The target is a YdhG-like domain-containing protein from Microbacteriaceae.

Target sequence: MRNRDFDVFAEARLTPAYREVFESLRRLVEETVPSAHEVVSTGSPAWQGTRILASVSPSAQYLILVFERGAAFTDEHGLLEGTGYNTRHVKLWPEEPVPLDALRDYFTQAAAIDAPAARA

Starting nanobody, numbered sequentially along the chain: EVQLVESGGGLVQPGGSLTLSCAASGFTFKYSSFAWYRQAPGKKRELVAGISYTGRTIYMDSVKGRFTISRDNAKNSVYLQMNSLRAEDTAVYYCARRPYGSPLDDDDVLSWGQGTLVTVSS

This is the structural model for those sequences.
């Protein structure tokens, strides 16, 4: 469920290279968690199921993709970073290929934690 | 869990050669960059060589032309070929796993091996 607020954010805050990564993430979430909604929460673009699943913020060298419940994931890929009680993040460099199959796995796990009873 | 296991260290005479190996497990190898670091007694740990997940490499100036870093994604292994060894190369050598897209000269390290000792002595 795309939201124009994501387009506004991308045009205002992201370089063209970061926009390409951001758009890859939008397509990935549409494929992986089609029930998720694009929202801008506290100035950051995020994907919301029942709760916020993940959010994005730019830094000087990469996009930061934060999984709100990432500490609960099984991380067989080794891309999750951070020491927060609930959150983990992935750094996404715009000059490198996006690791889409690893991110698909993480979004799948985020959705499973978010609404386990709805998976019937 | 994540494991990086170095091997191939030992005692060698100046001008000799060694091949260090780093066997990796517990993560998706192809999405990682790697580096070799070394630490001599009383000195800071320093970057020796790095290799990106796509195969690009960097080397510190003092080892260029003598050392070669390589990776084998099929064997989940990273190597350091060390030729023309000098007494100044004596150190504990550490394999390091690094984020897939971090610049090779950045100090961002996700995991360390336990190290393997290389001694170059006449």
């Amino acid at each position: 469920m795309r939201n124009r607020d994501f387009d506004v954010f991308a045009e205002a805050r992201l370089t063209p290279a970061y926009r390409e990564v951001f758009e890859s993430l939008r397509r990935l979430v549409e494929e992986t968690v089609p029930s998720a909604h694009e929202v801008v929460s506290t100035g950051s673009p995020a994907w919301q199921g029942t709760r916020i699943l993940a959010s994005v913020s730019p830094s000087a060298q990469y996009l930061i993709l934060v999984f709100e419940r990432g500490a609960a994931f099984t991380d067989e890929h080794g891309l999750l970073e951070g020491t927060g009680y609930n959150t983990r993040h992935v750094k996404l460099w715009p000059e490198e290929p996006v690791p889409l199959d690893a991110l698909r796995d993480y979004f799948t796990q985020a959705a499973a934690i978010d609404a386990p009873a709805a998976r019937a | 869990e994540v494991q990086l296991v170095e091997s191939g260290g030992g005692l060698v005479q100046p001008g000799g050669s060694l091949t260090l190996s780093c066997a990796a497990s517990g993560f998706t190898f192809k999405y990682s960059s790697f580096a070799w670091y070394r630490q001599a007694p009383g000195k800071k740990r320093e970057l020796v060589a790095g290799i990106s997940y796509t195969g690009r490499t960097i080397y510190m100036d003092s080892v260029k032309g003598r050392f070669t870093i390589s990776r084998d994604n099929a064997k989940n292994s990273v190597y350091l070929q060390m030729n023309s060894l000098r007494a100044e190369d004596t150190a504990v050598y550490y394999c390091a796993r690094r984020p897939y897209g971090s610049p090779l000269d950045d100090d961002d390290v996700l995991s360390w091996g336990q190290g393997t000792l290389v001694t170059v002595s006449s």

Nothing here is measured experimentally; all structures and binding effects are computational predictions.

## Candidate 1: G101H

Problem: G101H gives the binder's CDR3 loop an imidazole ring. The starting design has no reliable docked position, so Gly101 has no assignable contacts. Does the variant hold the target more tightly?

Solution: Seemingly not; its predicted grip loosens. No settled complex emerges to explain why, and the starting design remains the parent sequence, the one on which the next candidate is built.

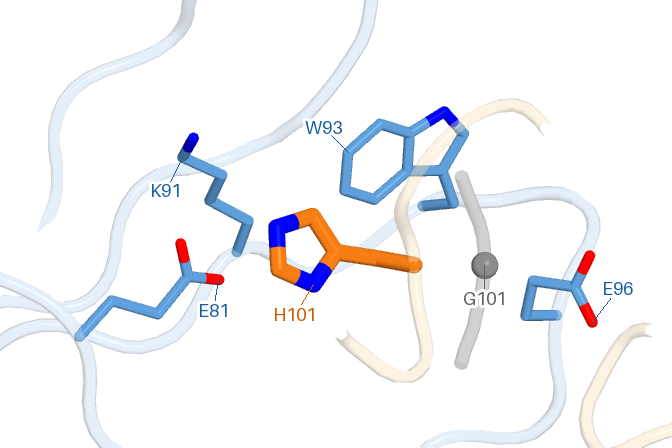
G101H is shown with the old residue in gray, the new one in orange, and target Glu81, Lys91, Trp93 and Glu96 in blue. In every panel, a dashed line is a polar contact in that particular model; some don't hold up in repeat predictions, and the text doesn't count them.

## Candidate 2: L110D

Problem: L110D trades a hydrophobic CDR3 side chain, its partners unknown, for a short acidic one. What is your call: keep, cut or indifferent?

Solution: Cut; predicted binding worsens. The binder's placement stays uncertain, so we cannot tell whether the added charge or the missing leucine matters more.

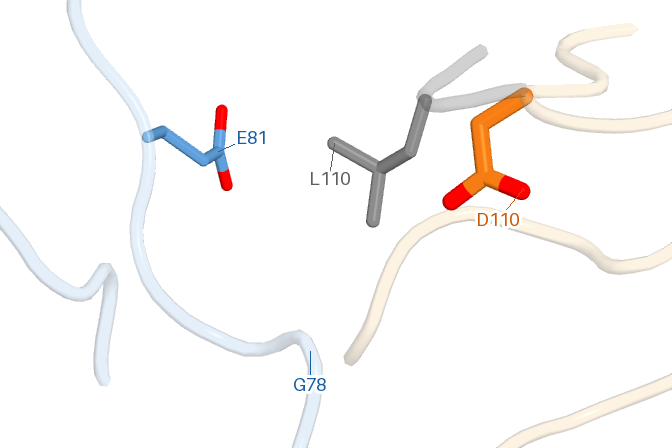
L110D is shown with target Gly78 and Glu81.

## Candidate 3: G26Y and Y100G

Problem: G26Y adds an aromatic ring to CDR1, while Y100G removes one from CDR3. Neither original residue has defined contacts. In the model, does the pair tighten or loosen the complex?

Solution: It loosens the modelled complex. With no dependable structure and two simultaneous substitutions, neither can be singled out.

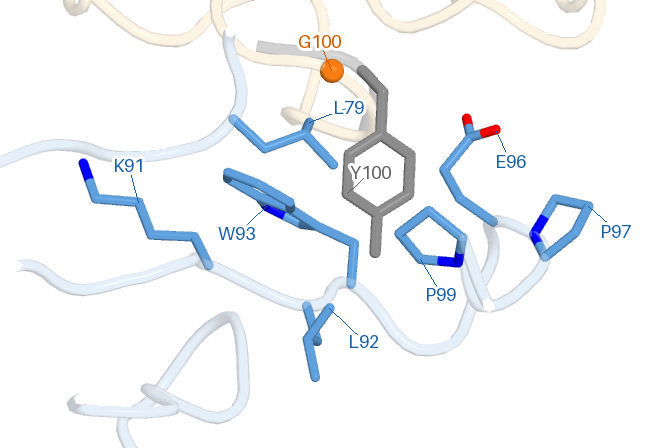
Y100G is shown with target residues including Leu79, Trp93, Glu96, Pro97 and Pro99.

## Candidate 4: Y53R

Problem: Y53R replaces a CDR2 tyrosine, its contacts undetermined, with a flexible, positively charged arginine. Would you expect the variant to keep, gain or lose binding?

Solution: It is predicted to lose binding. No clear docking appears, so we can only suspect that tyrosine offers something arginine cannot replace.

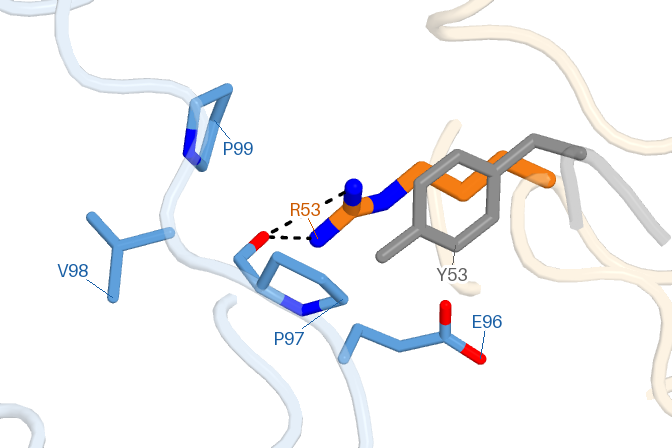
Y53R is shown with target Glu96, Pro97, Val98 and Pro99.

## Candidate 5: S102Y and L110Q

Problem: In CDR3, S102Y enlarges a small polar residue and L110Q makes a hydrophobic one polar. Neither has established partners in the parent sequence. Is binding lost?

Solution: Yes, predicted binding declines. The complex is again too uncertain to reveal a cause, and either substitution could be responsible.

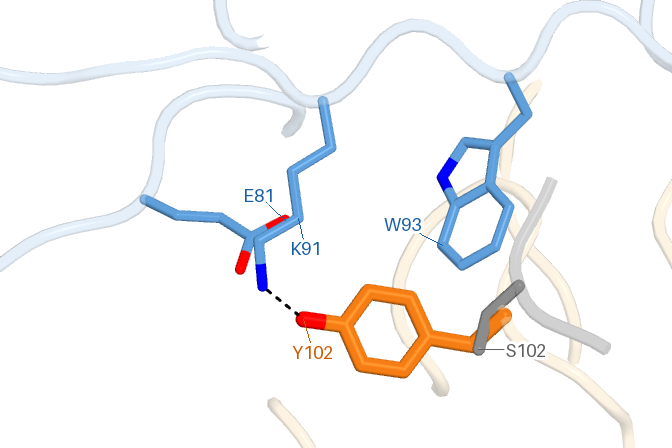
S102Y is shown with target Glu81, Lys91 and Trp93.

## Candidate 6: T28L

Problem: T28L removes the hydroxyl of a CDR1 threonine, whose contacts are unresolved, and adds hydrophobic bulk. Relative to the parent sequence, would this be expected to raise or lower binding?

Solution: Lower it, the prediction says. Leucine's side chain cannot form hydrogen bonds, which may matter, but the variant has no trustworthy interface against which to check that idea.

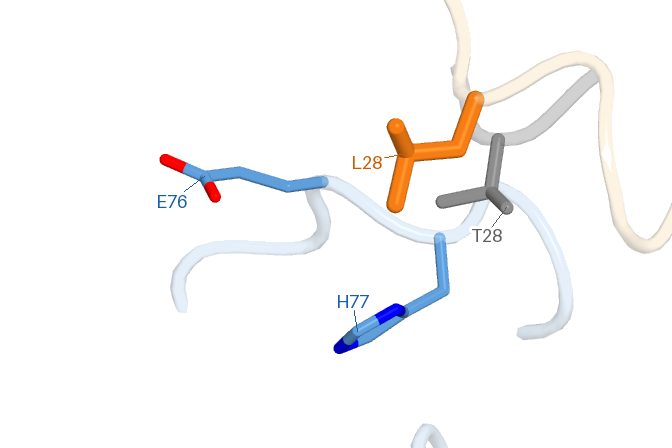
T28L is shown with target Glu76 and His77.

## Candidate 7: S102Y

Problem: Now S102Y comes alone, with the partners of the binder's Ser102 still undefined. Does this variant hold on to the target more tightly?

Solution: Seemingly not; its computed grip loosens, and its placement remains unclear. Tyrosine is therefore unfavorable even without L110Q, perhaps because this part of CDR3 suits a small residue.

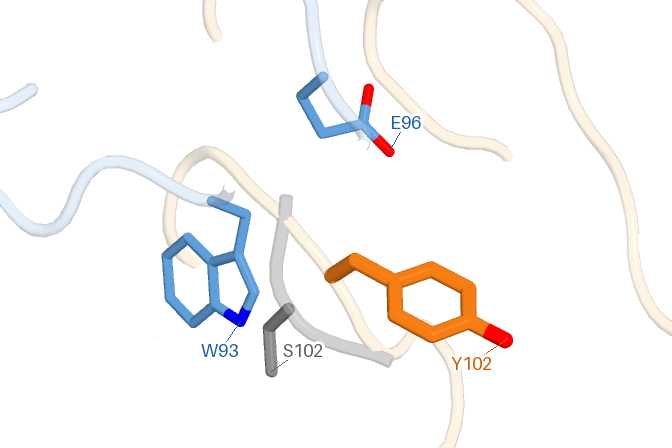
S102Y is shown with target Trp93 and Glu96.

## Candidate 8: G101R

Problem: G101R puts a long, positively charged side chain in place of the CDR3 glycine, which has no identifiable contacts. Give me a call: keep, cut or indifferent?

Solution: Keep; predicted binding improves. A well-defined complex appears, with the binder's Arg101 resting against target Trp93 and Glu96. Arginine's flat, charged tip plausibly suits an aromatic ring beside an acidic residue, although no salt bridge is seen. Histidine, shorter and mostly neutral, may have lacked the reach or the charge. G101R enters the parent sequence.

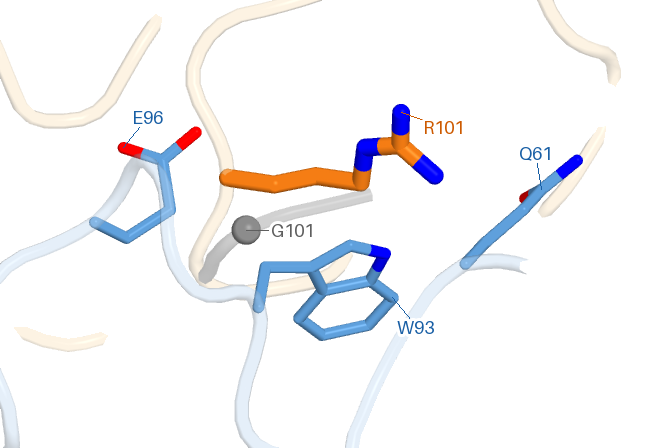
G101R is shown with target Gln61, Trp93 and Glu96.

## Candidate 9: S52T

Problem: S52T adds a methyl group to a CDR2 serine that makes no consistent contact with the target. Does it tighten or loosen the modelled complex?

Solution: It loosens the modelled complex greatly, and the binder no longer docks reliably. Direct contacts do not explain this. Threonine's branching might disturb the loop carrying the binder's Tyr53. The parent sequence stays as it is.

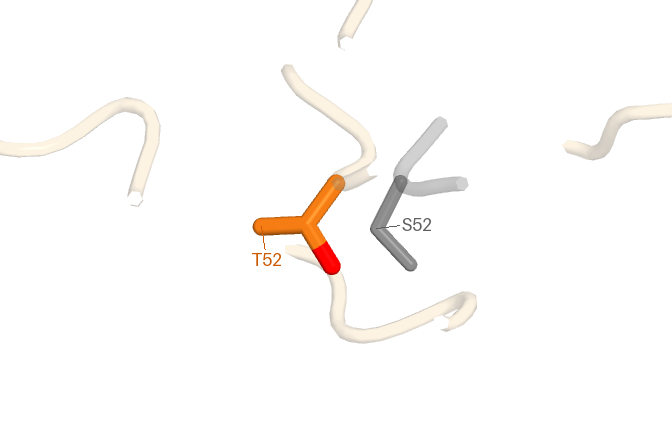
S52T is shown with no target residue near enough to draw.

## Candidate 10: P103S

Problem: P103S replaces a rigid CDR3 proline that only grazes target Glu96. Can you tell me whether the variant is expected to keep, gain or lose binding?

Solution: It is expected to gain binding. The binder's Ser103 also just brushes target Glu96, so the contact offers little explanation. Removing proline's backbone constraint may let the loop settle more comfortably. P103S joins G101R in the parent sequence.

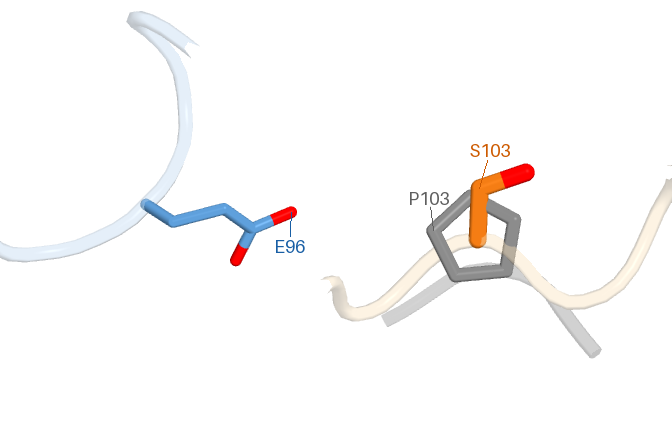
P103S is shown with target Glu96.

## Candidate 11: R101G

Problem: R101G restores the original glycine, removing the binder side chain that lies against target Trp93. With P103S in place, is binding lost?

Solution: Yes, predicted binding declines sharply, and the docking becomes uncertain. The binder's Ser103 cannot compensate, which suggests that the contact between arginine and tryptophan anchors the complex. Arginine stays.

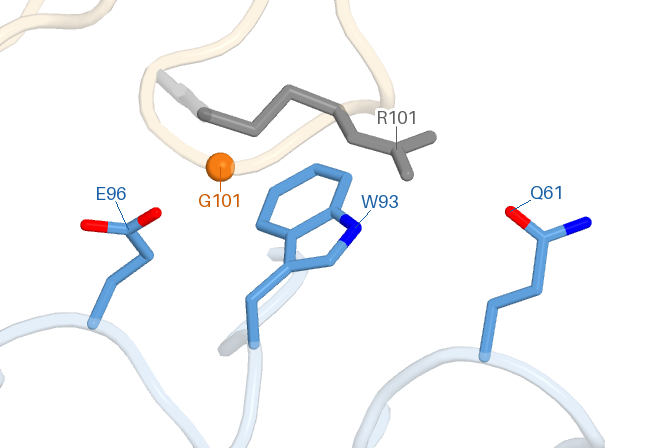
R101G is shown with target Gln61, Trp93 and Glu96.

## Candidate 12: F27T and Y100L

Problem: F27T replaces a CDR1 phenylalanine that skims target Glu76, His77 and Gly78. Y100L replaces a CDR3 tyrosine that sits against target Pro99 and hydrogen bonds to the backbone of target Pro97. Should the pair raise or lower binding relative to the parent sequence?

Solution: Lower it, according to the model. The binder's Thr27 gains a hydrogen bond to the backbone of target His77, but its neighbor Thr28 loses a backbone-to-backbone bond with target Glu76. The binder's Leu100 still meets target Pro99 but makes no bond to target Pro97. These losses may outweigh the gain, though the two substitutions cannot be judged separately. Neither is retained.

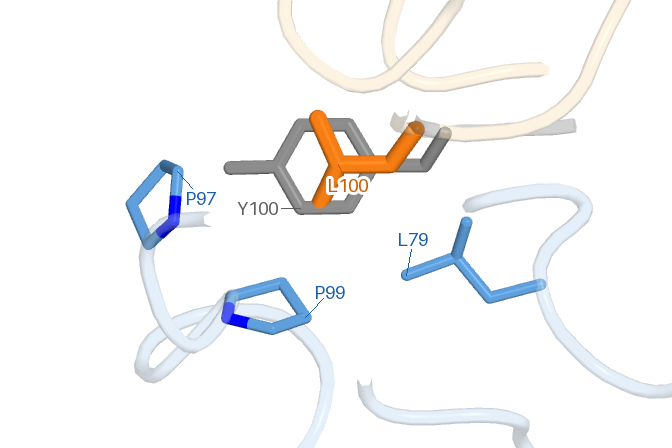
Y100L is shown with target Leu79, Pro97 and Pro99.

## Candidate 13: Y100F and R101K

Problem: Y100F removes the hydroxyl from the tyrosine contacting target Pro97 and Pro99. R101K puts lysine in place of the arginine against target Trp93. Does this variant hold on more tightly?

Solution: Seemingly not; its predicted grip loosens drastically, leaving no dependable interface. Preserving a ring and a positive charge is apparently insufficient. The hydroxyl, arginine's guanidinium group or both may be needed, and the parent sequence keeps both.

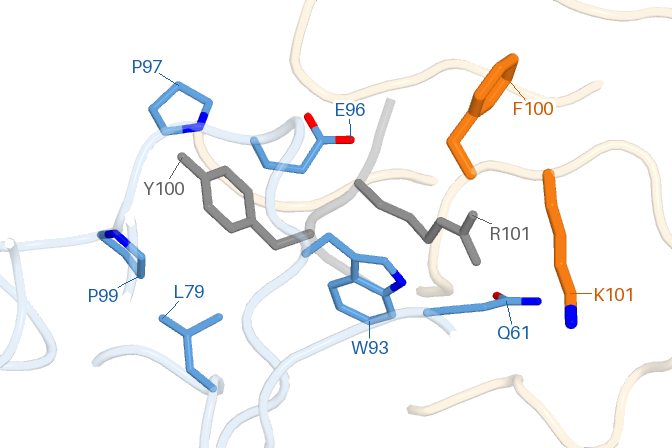
The Y100F and R101K variant is laid onto the parent's pose, with target Gln61, Leu79, Trp93, Glu96, Pro97 and Pro99.

## Candidate 14: Y53K

Problem: Y53K substitutes lysine for the CDR2 tyrosine that both leans on target Glu96 and hydrogen bonds to it. Your call: keep, cut or indifferent?

Solution: Cut; computed binding worsens greatly, and the binder loses its defined position. Lysine could in principle pair with glutamate, yet both it and arginine fare poorly here. Tyrosine probably supplies a broad surface and a well-placed hydroxyl that a flexible charge cannot match.

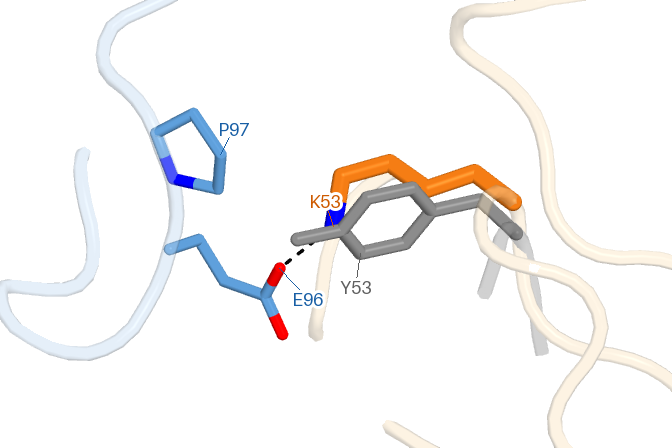
Y53K is shown with target Glu96 and Pro97.

## Candidate 15: F29I and S52T

Problem: F29I puts a smaller, branched hydrophobic residue in CDR1, and S52T returns in CDR2. Neither original residue touches the target consistently. In the model, does the pair tighten or loosen the complex?

Solution: It tightens the modelled complex. Neither new residue makes a lasting target contact, but others shift. The binder's Phe27 now rests on target Gly78, and its Tyr100 reaches target Leu79. The binder's Thr28 gives up packing and hydrogen bonds with target His77 and gains a hydrogen bond to the backbone of target Glu76.

This suggests that the loops are reshaped from within. S52T alone was strongly unfavorable, but that was before P103S, and F29I is untested alone, so the credit belongs to the pair. Both enter the parent sequence.

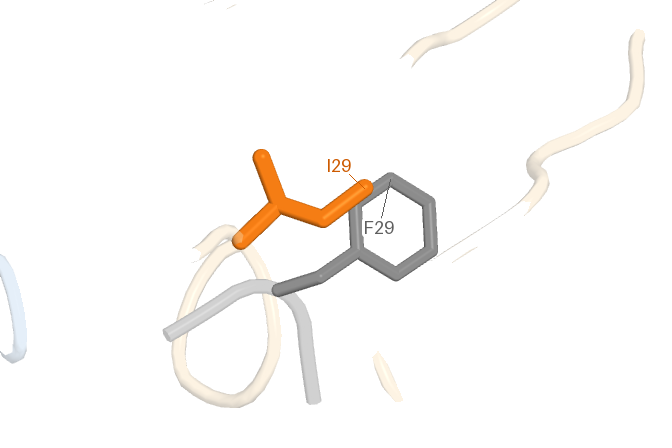
F29I is shown with no target residue near enough to draw.

## Candidate 16: R101L

Problem: R101L replaces the binder's arginine against target Trp93 with a purely hydrophobic side chain. Would you expect the variant to keep, gain or lose binding?

Solution: It is predicted to lose binding by a wide margin, and no reliable docking remains. Hydrophobicity alone seems inadequate, pointing again to arginine's combination of reach, charge and a flat tip. The substitution is dropped.

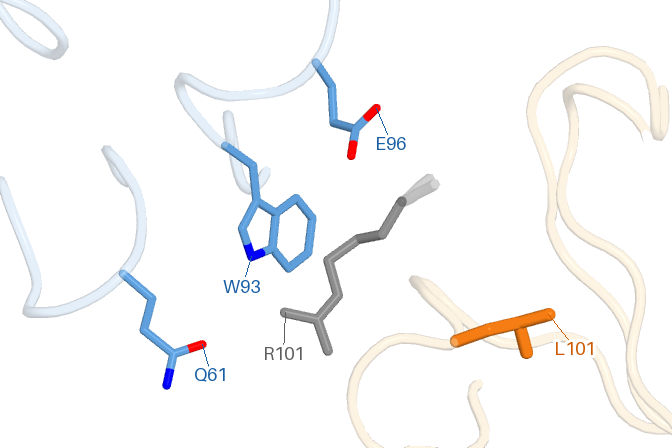
The R101L variant is laid onto the parent's pose, with target Gln61, Trp93 and Glu96.

## What the predictions favor

The best design is candidate 15, which carries F29I, S52T, G101R and P103S. Its predicted binding is far better than that of the starting design, and its interface is modelled with confidence.

Final sequence: EVQLVESGGGLVQPGGSLTLSCAASGFTIKYSSFAWYRQAPGKKRELVAGITYTGRTIYMDSVKGRFTISRDNAKNSVYLQMNSLRAEDTAVYYCARRPYRSSLDDDDVLSWGQGTLVTVSS

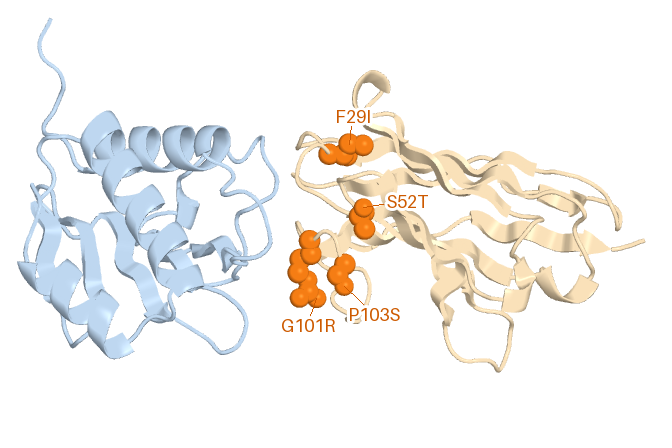
The final complex is shown with the target in pale blue, the binder in pale orange, and the side chains from F29I, S52T, G101R and P103S as orange spheres.

The predictions favor a binder that covers the target's Leu79, Trp93 and Pro99 while hydrogen bonding to nearby acidic side chains and exposed loop backbone. The strongest evidence supports arginine at binder position 101, against target Trp93, and tyrosine at binder position 53, against target Glu96. Tyrosine also appears suited to binder position 100, where it contacts target Leu79, Glu96 and Pro99 and bonds to the backbone of target Pro97, although it is only ever replaced alongside another residue.

Around these, the model favors small hydroxyl-bearing residues: binder Thr28 bonds to the backbone of target Glu76, and binder Ser102 to target Glu96. At binder position 110, leucine lies against target Glu81, where aspartate might be repelled.

Other modelled contacts are untested by substitution. The binder's Lys30 forms a salt bridge with target Asp101, and its Tyr31 hydrogen bonds to that same aspartate while covering target Leu79, Pro99 and Ala102. The binder's Arg97 bonds to the backbone of target Gly78, and the binder's own Pro99 meets target Trp93.

The predictions argue against glycine, histidine or leucine at binder position 101, a positive charge at 53, and the bulkier replacements tried at 28 and 102. They also reward binder residues that scarcely meet the target, namely Ser103 and the pairing of Ile29 with Thr52, probably because these help position the loops that do.